Researcher: The target is a hemerythrin-like domain-containing protein, with this sequence: MANTNETQRHKHDRDEADTPSATGAIALLESDHRAVEKLFTIFEKTADEDLDAKHALVRRACEKLTVHAMIEEQILYPAAHDALSGGPQKDVDKAYVEHFLVKTLIEKFETLKPGMEAFDATFAVLMENVRHHIKEEETELFPELRSSGLDLVGLGLKLAERKAQLEARLPKDAGDRTWPMTRIFQ

The starting design is a 94-residue minibinder: MRRRAIVAILRFIFERLEERARRVRRRYRNDPGNPILQQLEDYLRRVRRFLRYMENTDPDDGDDPDDDDDDIIKEILSLLREAFKIIFELLREQ

Predicted structure:
């Protein structure tokens, strides 16, 4: 009896740390950041002539970034804005600005084809802007949220639910000529 | 050329920012001396100057020491971010 309770407590704590969606809002969002960064690394290692792989990587990154930005704007940022004040509240505003740049670059891909010089250049600018955004969130906004008194576990559940809803709306096959950005935002 | 393509993308972002700035100018047309609006216009002028410089400089010389213009590109992005911060604040509903 006592071993069972202590074992479940230790497993629960360890499993919670290893399960991003179960460990709260920040862990979920950091997991998204790592997934996008992995796509960037794979793209940088992809041979220049492998246009199909480049196209698939960029499409996947844009889908993840679109869903990620939407759940932050719909759920995280409003809650953060209400809970923070003064200088820390301005860090939410910076995050919205960073999202506008990301969304503008994602929109550009609607008119680009792999193999165009503009395709790789646009993704290079996107990667730079996303890396800047991730750094700003993880070094400034997220620490402020941890100390804010927000219910980060509860927000994490809301973020995970909304993320699943948005992912269900993403195009399922290569025949869909609409990028996720135009579908999700409309 | 990688530089020319990147500069074209930065120009594309700038044009989207200019669209937002026109909305700000219309919303604040009765407050033309607003210092925040003037700061926005200063950022926009600086971005335009940097973009024109990059567009008019010939990068195809193999001996050009500035073939890697990462610092200028980051400066343009920084100015764009500052301008968008002002636009975001001035257009936010209270």
């Amino acid at each position: 009896m006592a071993n069972t309770n202590e074992t479940q407590r230790h497993k629960h704590d360890r499993d919670e740390a290893d399960t991003p969606s179960a460990t709260g809002a920040i862990a979920l969002l950091e997991s998204d950041h790592r997934a996008v960064e992995k796509l960037f690394t794979i793209f940088e290692k992809t041979a220049d002539e492998d246009l199909d792989a480049k196209h698939a990587l960029v499409r996947r990154a844009c889908e993840k970034l679109t869903v990620h930005a939407m759940i932050e704007e719909q759920i995280l940022y409003p809650a953060a804005h209400d809970a923070l004040s003064g200088g820390p509240q301005k860090d939410v505003d910076k995050a919205y600005v960073e999202h506008f740049l990301v969304k503008t670059l994602i929109e550009k891909f609607e008119t680009l084809k792999p193999g165009m010089e503009a395709f790789d250049a646009t993704f290079a600018v996107l990667m730079e802007n996303v890396r800047h955004h991730i750094k700003e969130e993880e070094t400034e906004l997220f620490p402020e949220l941890r100390s804010s008194g927000l219910d980060l576990v509860g927000l994490g559940l809301k973020l995970a639910e909304r993320k699943a809803q948005l992912e269900a709306r993403l195009p399922k096959d290569a025949g869909d000529r609409t990028w996720p950005m135009t579908r999700i935002f409309q | 050329m990688r530089r020319r393509a990147i500069v074209a993308i930065l120009r594309f972002i700038f044009e989207r920012l200019e669209e937002r700035a026109r909305r700000v100018r219309r919303r604040y047309r009765n407050d033309p001396g607003n210092p925040i609006l003037q700061q926005l216009e200063d950022y926009l002028r600086r971005v335009r100057r940097f973009l024109r410089y990059m567009e008019n400089t010939d990068p195809d010389d193999g001996d050009d020491p500035d073939d890697d213009d990462d610092d200028i590109i980051k400066e343009i992005l920084s100015l764009l971010r500052e301008a968008f911060k002002i636009i975001f604040e001035l257009l936010r509903e209270q």

How does it sit?

Modeller: Its first and third helices lie against a helical face of the target. From helix 1, Ile6, Ile9, Phe12 and Ile13 cover target Ala121, Val125, Thr104 and Leu105. From helix 3, Phe84, Lys85 and Phe88 cover the target's Asp93 to Leu101 stretch, while Arg81 hydrogen-bonds to target Asn129 and Arg92 forms a salt bridge with target Asp93. All the structures and outcomes here are computed predictions, not measurements.

Researcher: The first trial changes binder Ile13 to Gly and Phe88 to Leu. Can it out-bind the parent sequence, the best design so far?

Modeller: No, it is predicted to fall far short, with no reliable placement on the target. In the parent, Ile13 touches target Leu105, and Phe88 touches target Asp93 and Tyr96. Glycine removes a side chain and tends to weaken helices, while leucine gives up the ring. Either could be responsible.

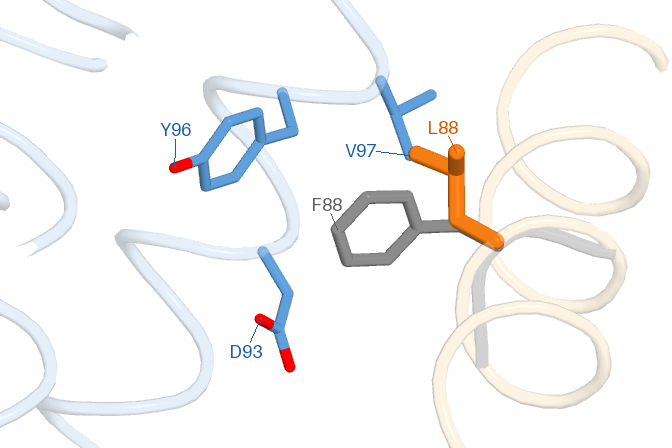
Phe88 to Leu near target Asp93, Tyr96 and Val97, with the variant overlaid on the earlier pose, the old side chain gray, the new one orange and target residues blue. These views use one predicted model apiece and draw its polar contacts as dashes; only those that persist from model to model count as bonds in the text.

Researcher: Should I expect Arg81 to Tyr to boost binding?

Modeller: No, expect a steep decline, with no dependable pose. Arginine lies against target Leu101 and His132 while bonding to Asn129. A rigid tyrosine probably cannot reproduce that flexible reach and polar tip.

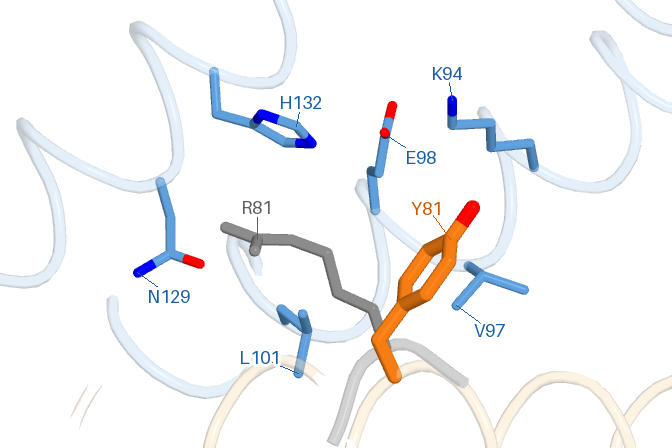
Arg81 to Tyr, with target Leu101, Asn129 and His132.

Researcher: Is Arg16 to Phe better, worse or the same as the parent sequence?

Modeller: Worse, by prediction. Arg16 grazes target Thr104 and Glu107. The new ring meets target Phe100 instead, and binder Arg20 loses that contact. Despite gains elsewhere, trading a positive charge near Glu107 for a ring may be a poor exchange.

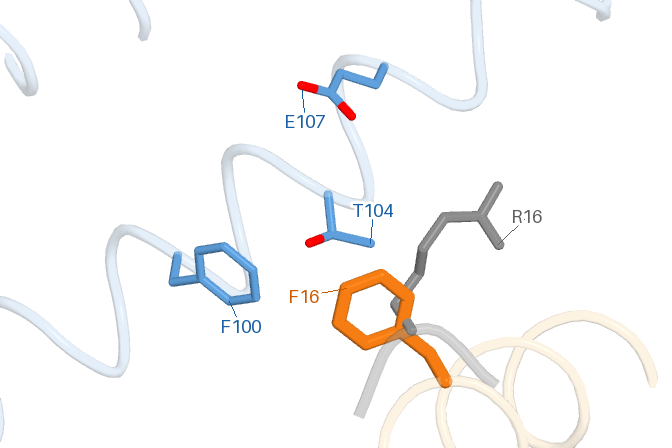
Arg16 to Phe, with target Phe100, Thr104 and Glu107.

Researcher: With Lys85 to Leu, would the complex be more or less stable?

Modeller: Much more stable, as modelled. Lysine touches only target Val97, whereas leucine also nestles against Asp93 and Lys94, though binder Phe84 loses Val97. Leucine probably covers the nonpolar parts of these residues better, and removes a positive charge near target Lys94. This becomes the parent sequence.

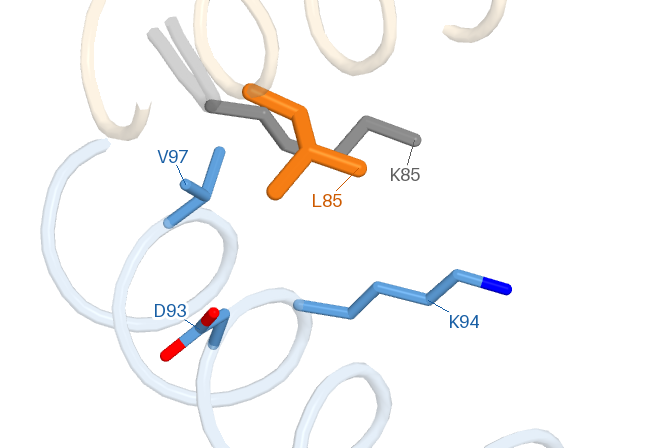
Lys85 to Leu, with target Asp93, Lys94 and Val97.

Researcher: Tell me plainly whether Ile9 to Phe, Glu89 to Phe and Arg92 to Phe together help or harm.

Modeller: They harm predicted binding badly, leaving no trustworthy pose. A ring may crowd Ile9's place against target Thr122 and Val125. The other mutations remove salt bridges, from Glu89 to target Lys90 and from Arg92 to target Asp93. Relieving Glu89's like-charge approach to Asp93 apparently does not compensate.

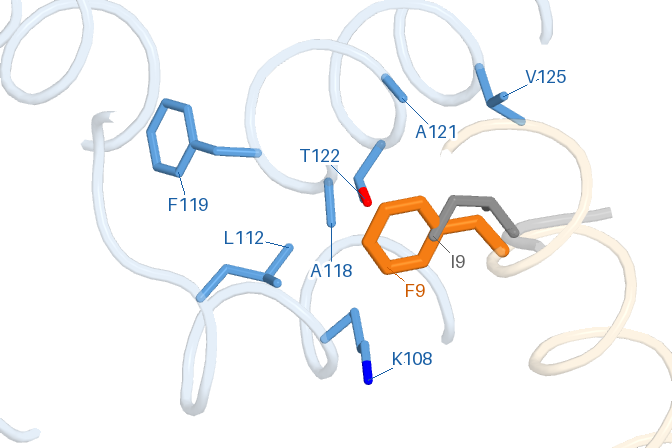
Ile9 to Phe, with target Ala121, Thr122 and Val125.

Researcher: Can Arg4 to Lys with Arg81 to Thr out-bind the parent sequence?

Modeller: No, it falls far short in the prediction, and its placement is uncertain. Arg4 has no lasting target contact, so suspicion falls on threonine, probably too short for Arg81's hydrogen bonds to target Asn129 and His132.

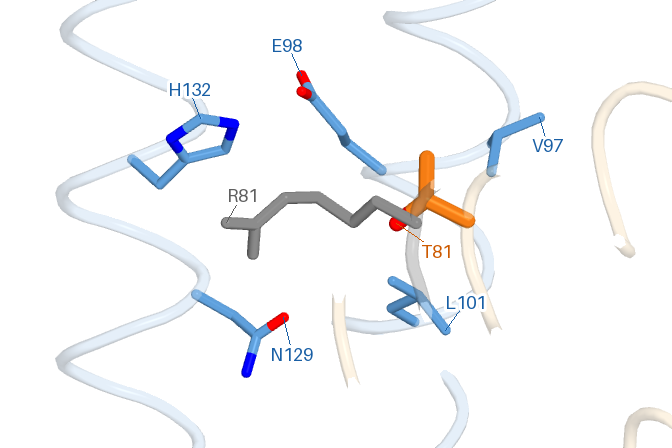
Arg81 to Thr, with target Leu101, Asn129 and His132.

Researcher: Should I expect a boost from Phe12 to Lys, Arg16 to Ile and Arg81 to Ser?

Modeller: No, expect a large decline, without a credible pose. The ring against target Thr104 and Lys108 becomes a positive charge that Lys108 may repel. Arg16's light touch on Thr104 and Arg81's long reach are also at stake, so the blame cannot be divided.

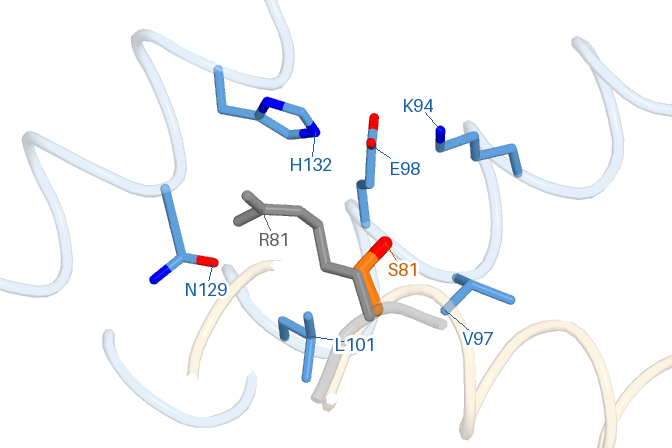
Arg81 to Ser, with target Val97, Asn129 and His132.

Researcher: Is Ile9 to His with Leu10 to Met better, worse or the same?

Modeller: Far worse, as computed. Position 9 moves from target Thr122 and Val125 to Leu105 and Lys108, and position 10 loses its faint contact with Val125. Nearby, binder Ala5 and Ile6 leave target Glu117 and Ala121. A polar ring may fit this nonpolar patch poorly and shift the helix.

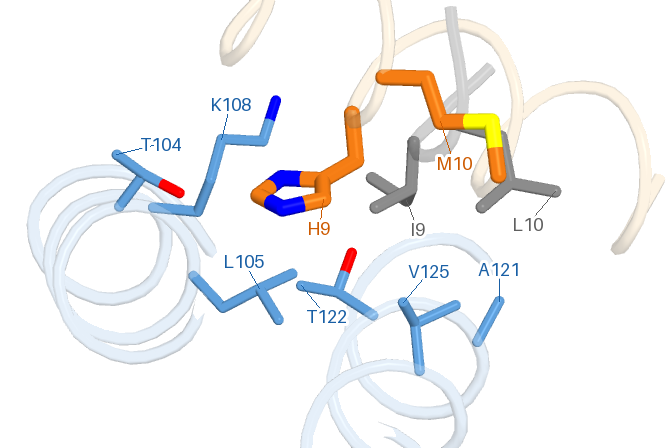
Ile9 to His and Leu10 to Met, with target Leu105, Lys108, Thr122 and Val125.

Researcher: With Ala5 to Val, Arg20 to Lys and Arg81 to Ala, is the complex more or less stable?

Modeller: Predicted to be much less stable. Positions 5 and 20 keep their target partners, Glu117 and Phe100. Alanine, however, loses Arg81's hydrogen bonds and only brushes target Val97, while binder Lys74 and Leu77 leave target Glu128. That points toward position 81 without isolating it.

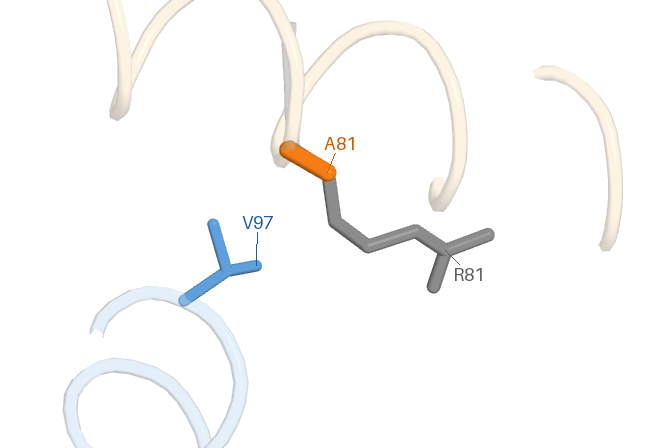
Arg81 to Ala near target Val97, with the old binder overlaid on the new pose.

Researcher: Do Met1 to Arg and Arg2 to His help or harm?

Modeller: Neither, really, in the prediction. Position 1 loses a backbone hydrogen bond to target Glu117, while position 2 goes from skimming that residue to resting against it. These may offset each other, and the parent sequence stays.

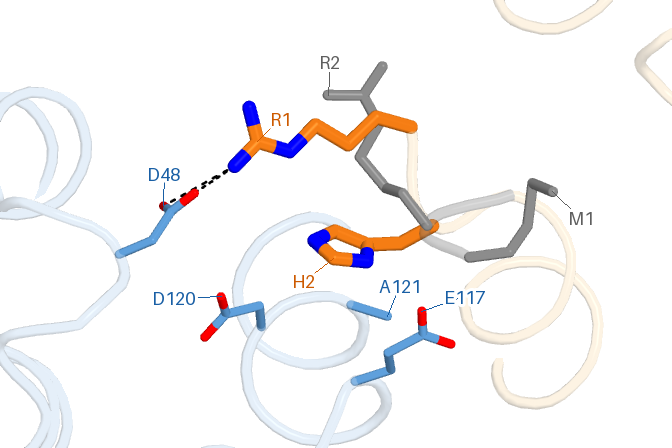
Met1 to Arg and Arg2 to His, with target Glu117, Asp120 and Ala121.

Researcher: Can Arg81 to Thr with Phe84 to Ala out-bind the parent sequence?

Modeller: No, it is predicted to fall well short and finds no convincing pose. Besides shortening Arg81, it strips away the ring covering target Phe100 and Leu101, probably leaving a gap.

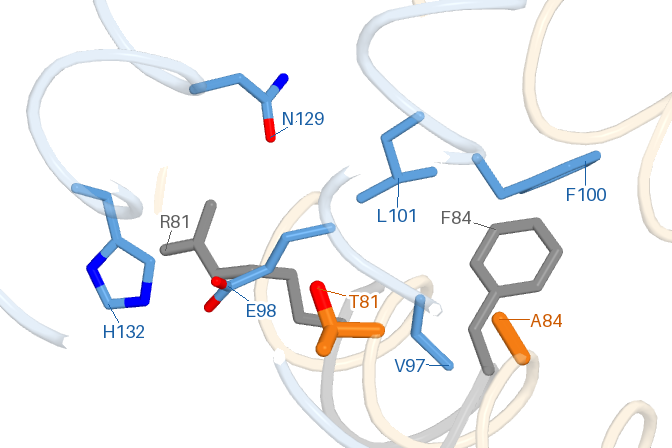
Arg81 to Thr and Phe84 to Ala, with target Phe100, Leu101, Asn129 and His132.

Researcher: Should I expect Arg4 to Glu with Arg81 to Lys to boost binding?

Modeller: No, expect a sharp decline. Position 4 stays clear of the target. Lys81 touches target Val97 and Leu101 but loses the bonds to Asn129 and His132, and binder Lys74 and Leu77 leave target Glu128. Positive charge alone seems insufficient without arginine's broad hydrogen-bonding tip.

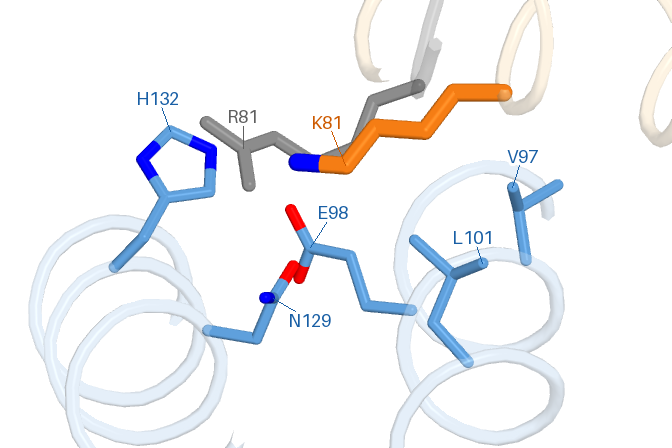
Arg81 to Lys, with target Val97, Leu101, Asn129 and His132.

Researcher: Is Ile9 to Val with Ile13 to Val better, worse or the same?

Modeller: Better, by prediction. Val9 keeps target Thr122 and Val125 and adds Ala121, while Val13 keeps target Leu105. Binder Ile73 now reaches target Ala124, Val125 and Glu128. Slightly smaller nonpolar side chains may let the helices settle closer. Both mutations enter the parent sequence.

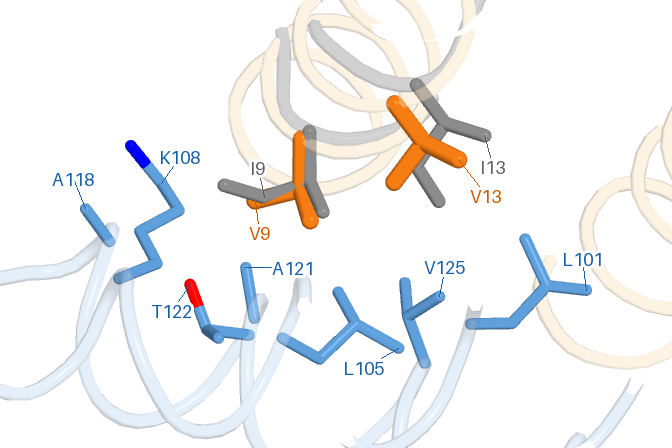
Ile9 to Val and Ile13 to Val, with target Leu105, Ala121, Thr122 and Val125.

Researcher: With Phe12 to Pro, Lys74 to Arg and Leu77 to Ile, is the complex more or less stable?

Modeller: Much less stable, as modelled. Arg74 adds a salt bridge to target Glu128, but Pro12 abandons target Thr104 and Lys108, and Ile77 only grazes target Val125, Glu128 and Asn129, where leucine sits snugly. Proline may also distort helix 1, which would fit Val13 losing target Leu105.

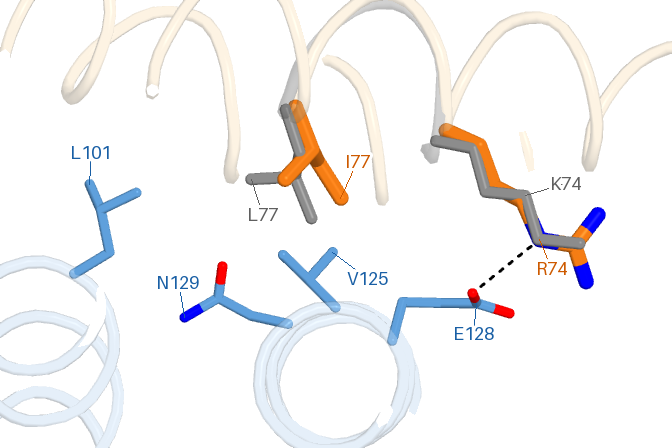
Leu77 to Ile and Lys74 to Arg, with target Val125, Glu128 and Asn129.

Researcher: Do Arg16 to Asn, Arg81 to Lys and Arg92 to Asn help or harm?

Modeller: They greatly harm predicted binding. Position 16 keeps target Thr104 but loses the salt bridge it has with Glu107 in this parent, and position 92 loses its bridge to target Asp93. Lys81 trades target Asn129 and His132 for Val97, Leu101 and a bridge to Glu98, which seemingly cannot repay the losses.

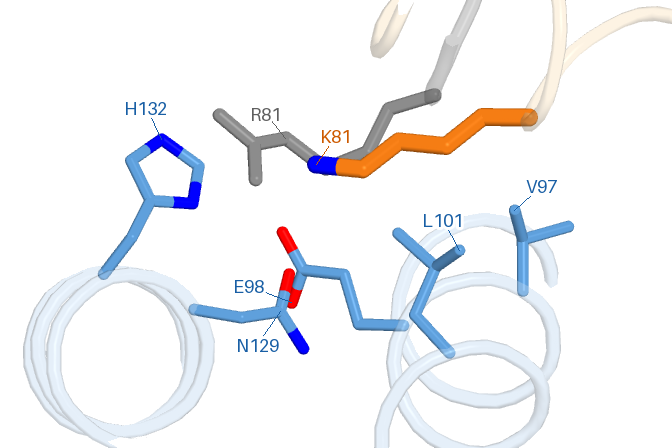
Arg81 to Lys, with target Glu98, Asn129 and His132.

Researcher: Can Arg81 to Thr alone out-bind the parent sequence?

Modeller: No, it is predicted to fall far short. Threonine meets target Lys94 instead of Asn129 and His132. The bridge from binder Arg16 to target Glu107 also goes, as does Ile73's hold on target Ala124 and Val125. This lone mutation suggests Arg81 positions much of the interface.

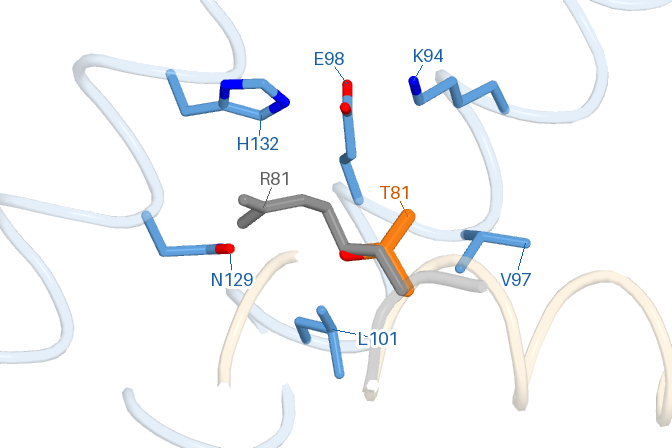
Arg81 to Thr, with target Lys94, Asn129 and His132.

Researcher: Should I expect a boost from Met1 to Asn, Ile36 to Leu and Phe84 to Leu?

Modeller: Yes, a boost is predicted. Position 1 goes from brushing target Glu117 to making a backbone hydrogen bond with it, and position 36, in helix 2, stays off the target. Leu84 keeps target Val97 and Phe100 and adds Leu101, while binder Phe88 shifts from target Asp93 to Phe100. Leucine may fit this patch more neatly, though no single mutation can take the credit. All three are kept.

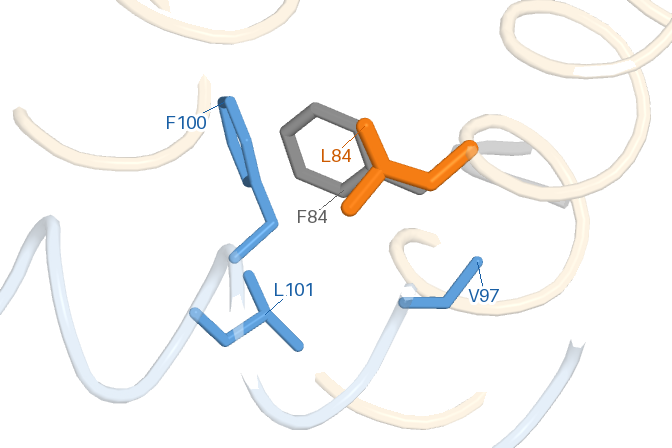
Phe84 to Leu, with target Val97, Phe100 and Leu101.

Researcher: Which design comes out best overall?

Modeller: That one, carrying Asn1, Val9, Val13, Leu36, Leu84 and Leu85. It has a confidently modelled interface and is predicted to bind far better than the start. Its sequence is: NRRRAIVAVLRFVFERLEERARRVRRRYRNDPGNPLLQQLEDYLRRVRRFLRYMENTDPDDGDDPDDDDDDIIKEILSLLREALLIIFELLREQ

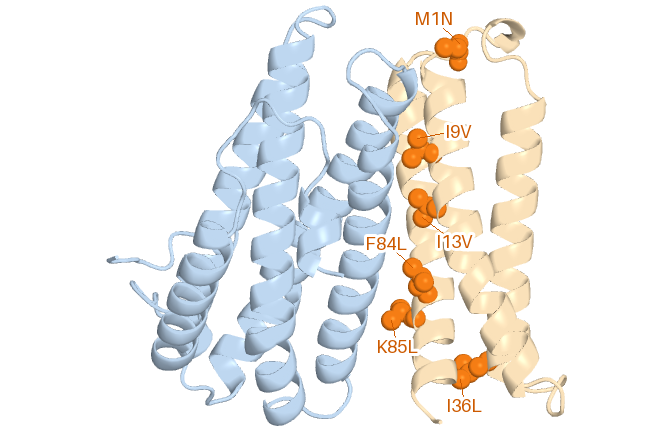
The final complex, with the target pale blue, the binder pale orange and side chains that differ from the start as orange spheres.

Researcher: What does this target want from a binder?

Modeller: The predictions favor arginine at binder position 81, reaching target Asn129 and His132. They favor modest nonpolar side chains on both contacting helices: valines at 9 and 13 against target Val125 and Leu105, and leucines at 84 and 85 around target Val97. The best design also retains Phe12, Leu77 and Phe88 for packing, with Arg16 and Arg92 pairing with target Glu107 and Asp93, though most of these are tested only in combination.

The predictions argue against replacing Arg81, even with lysine, and against phenylalanine at 16. Less certainly, they disfavor rings at 9, glycine or proline on helix 1's contact face, and shrinking position 84 to alanine.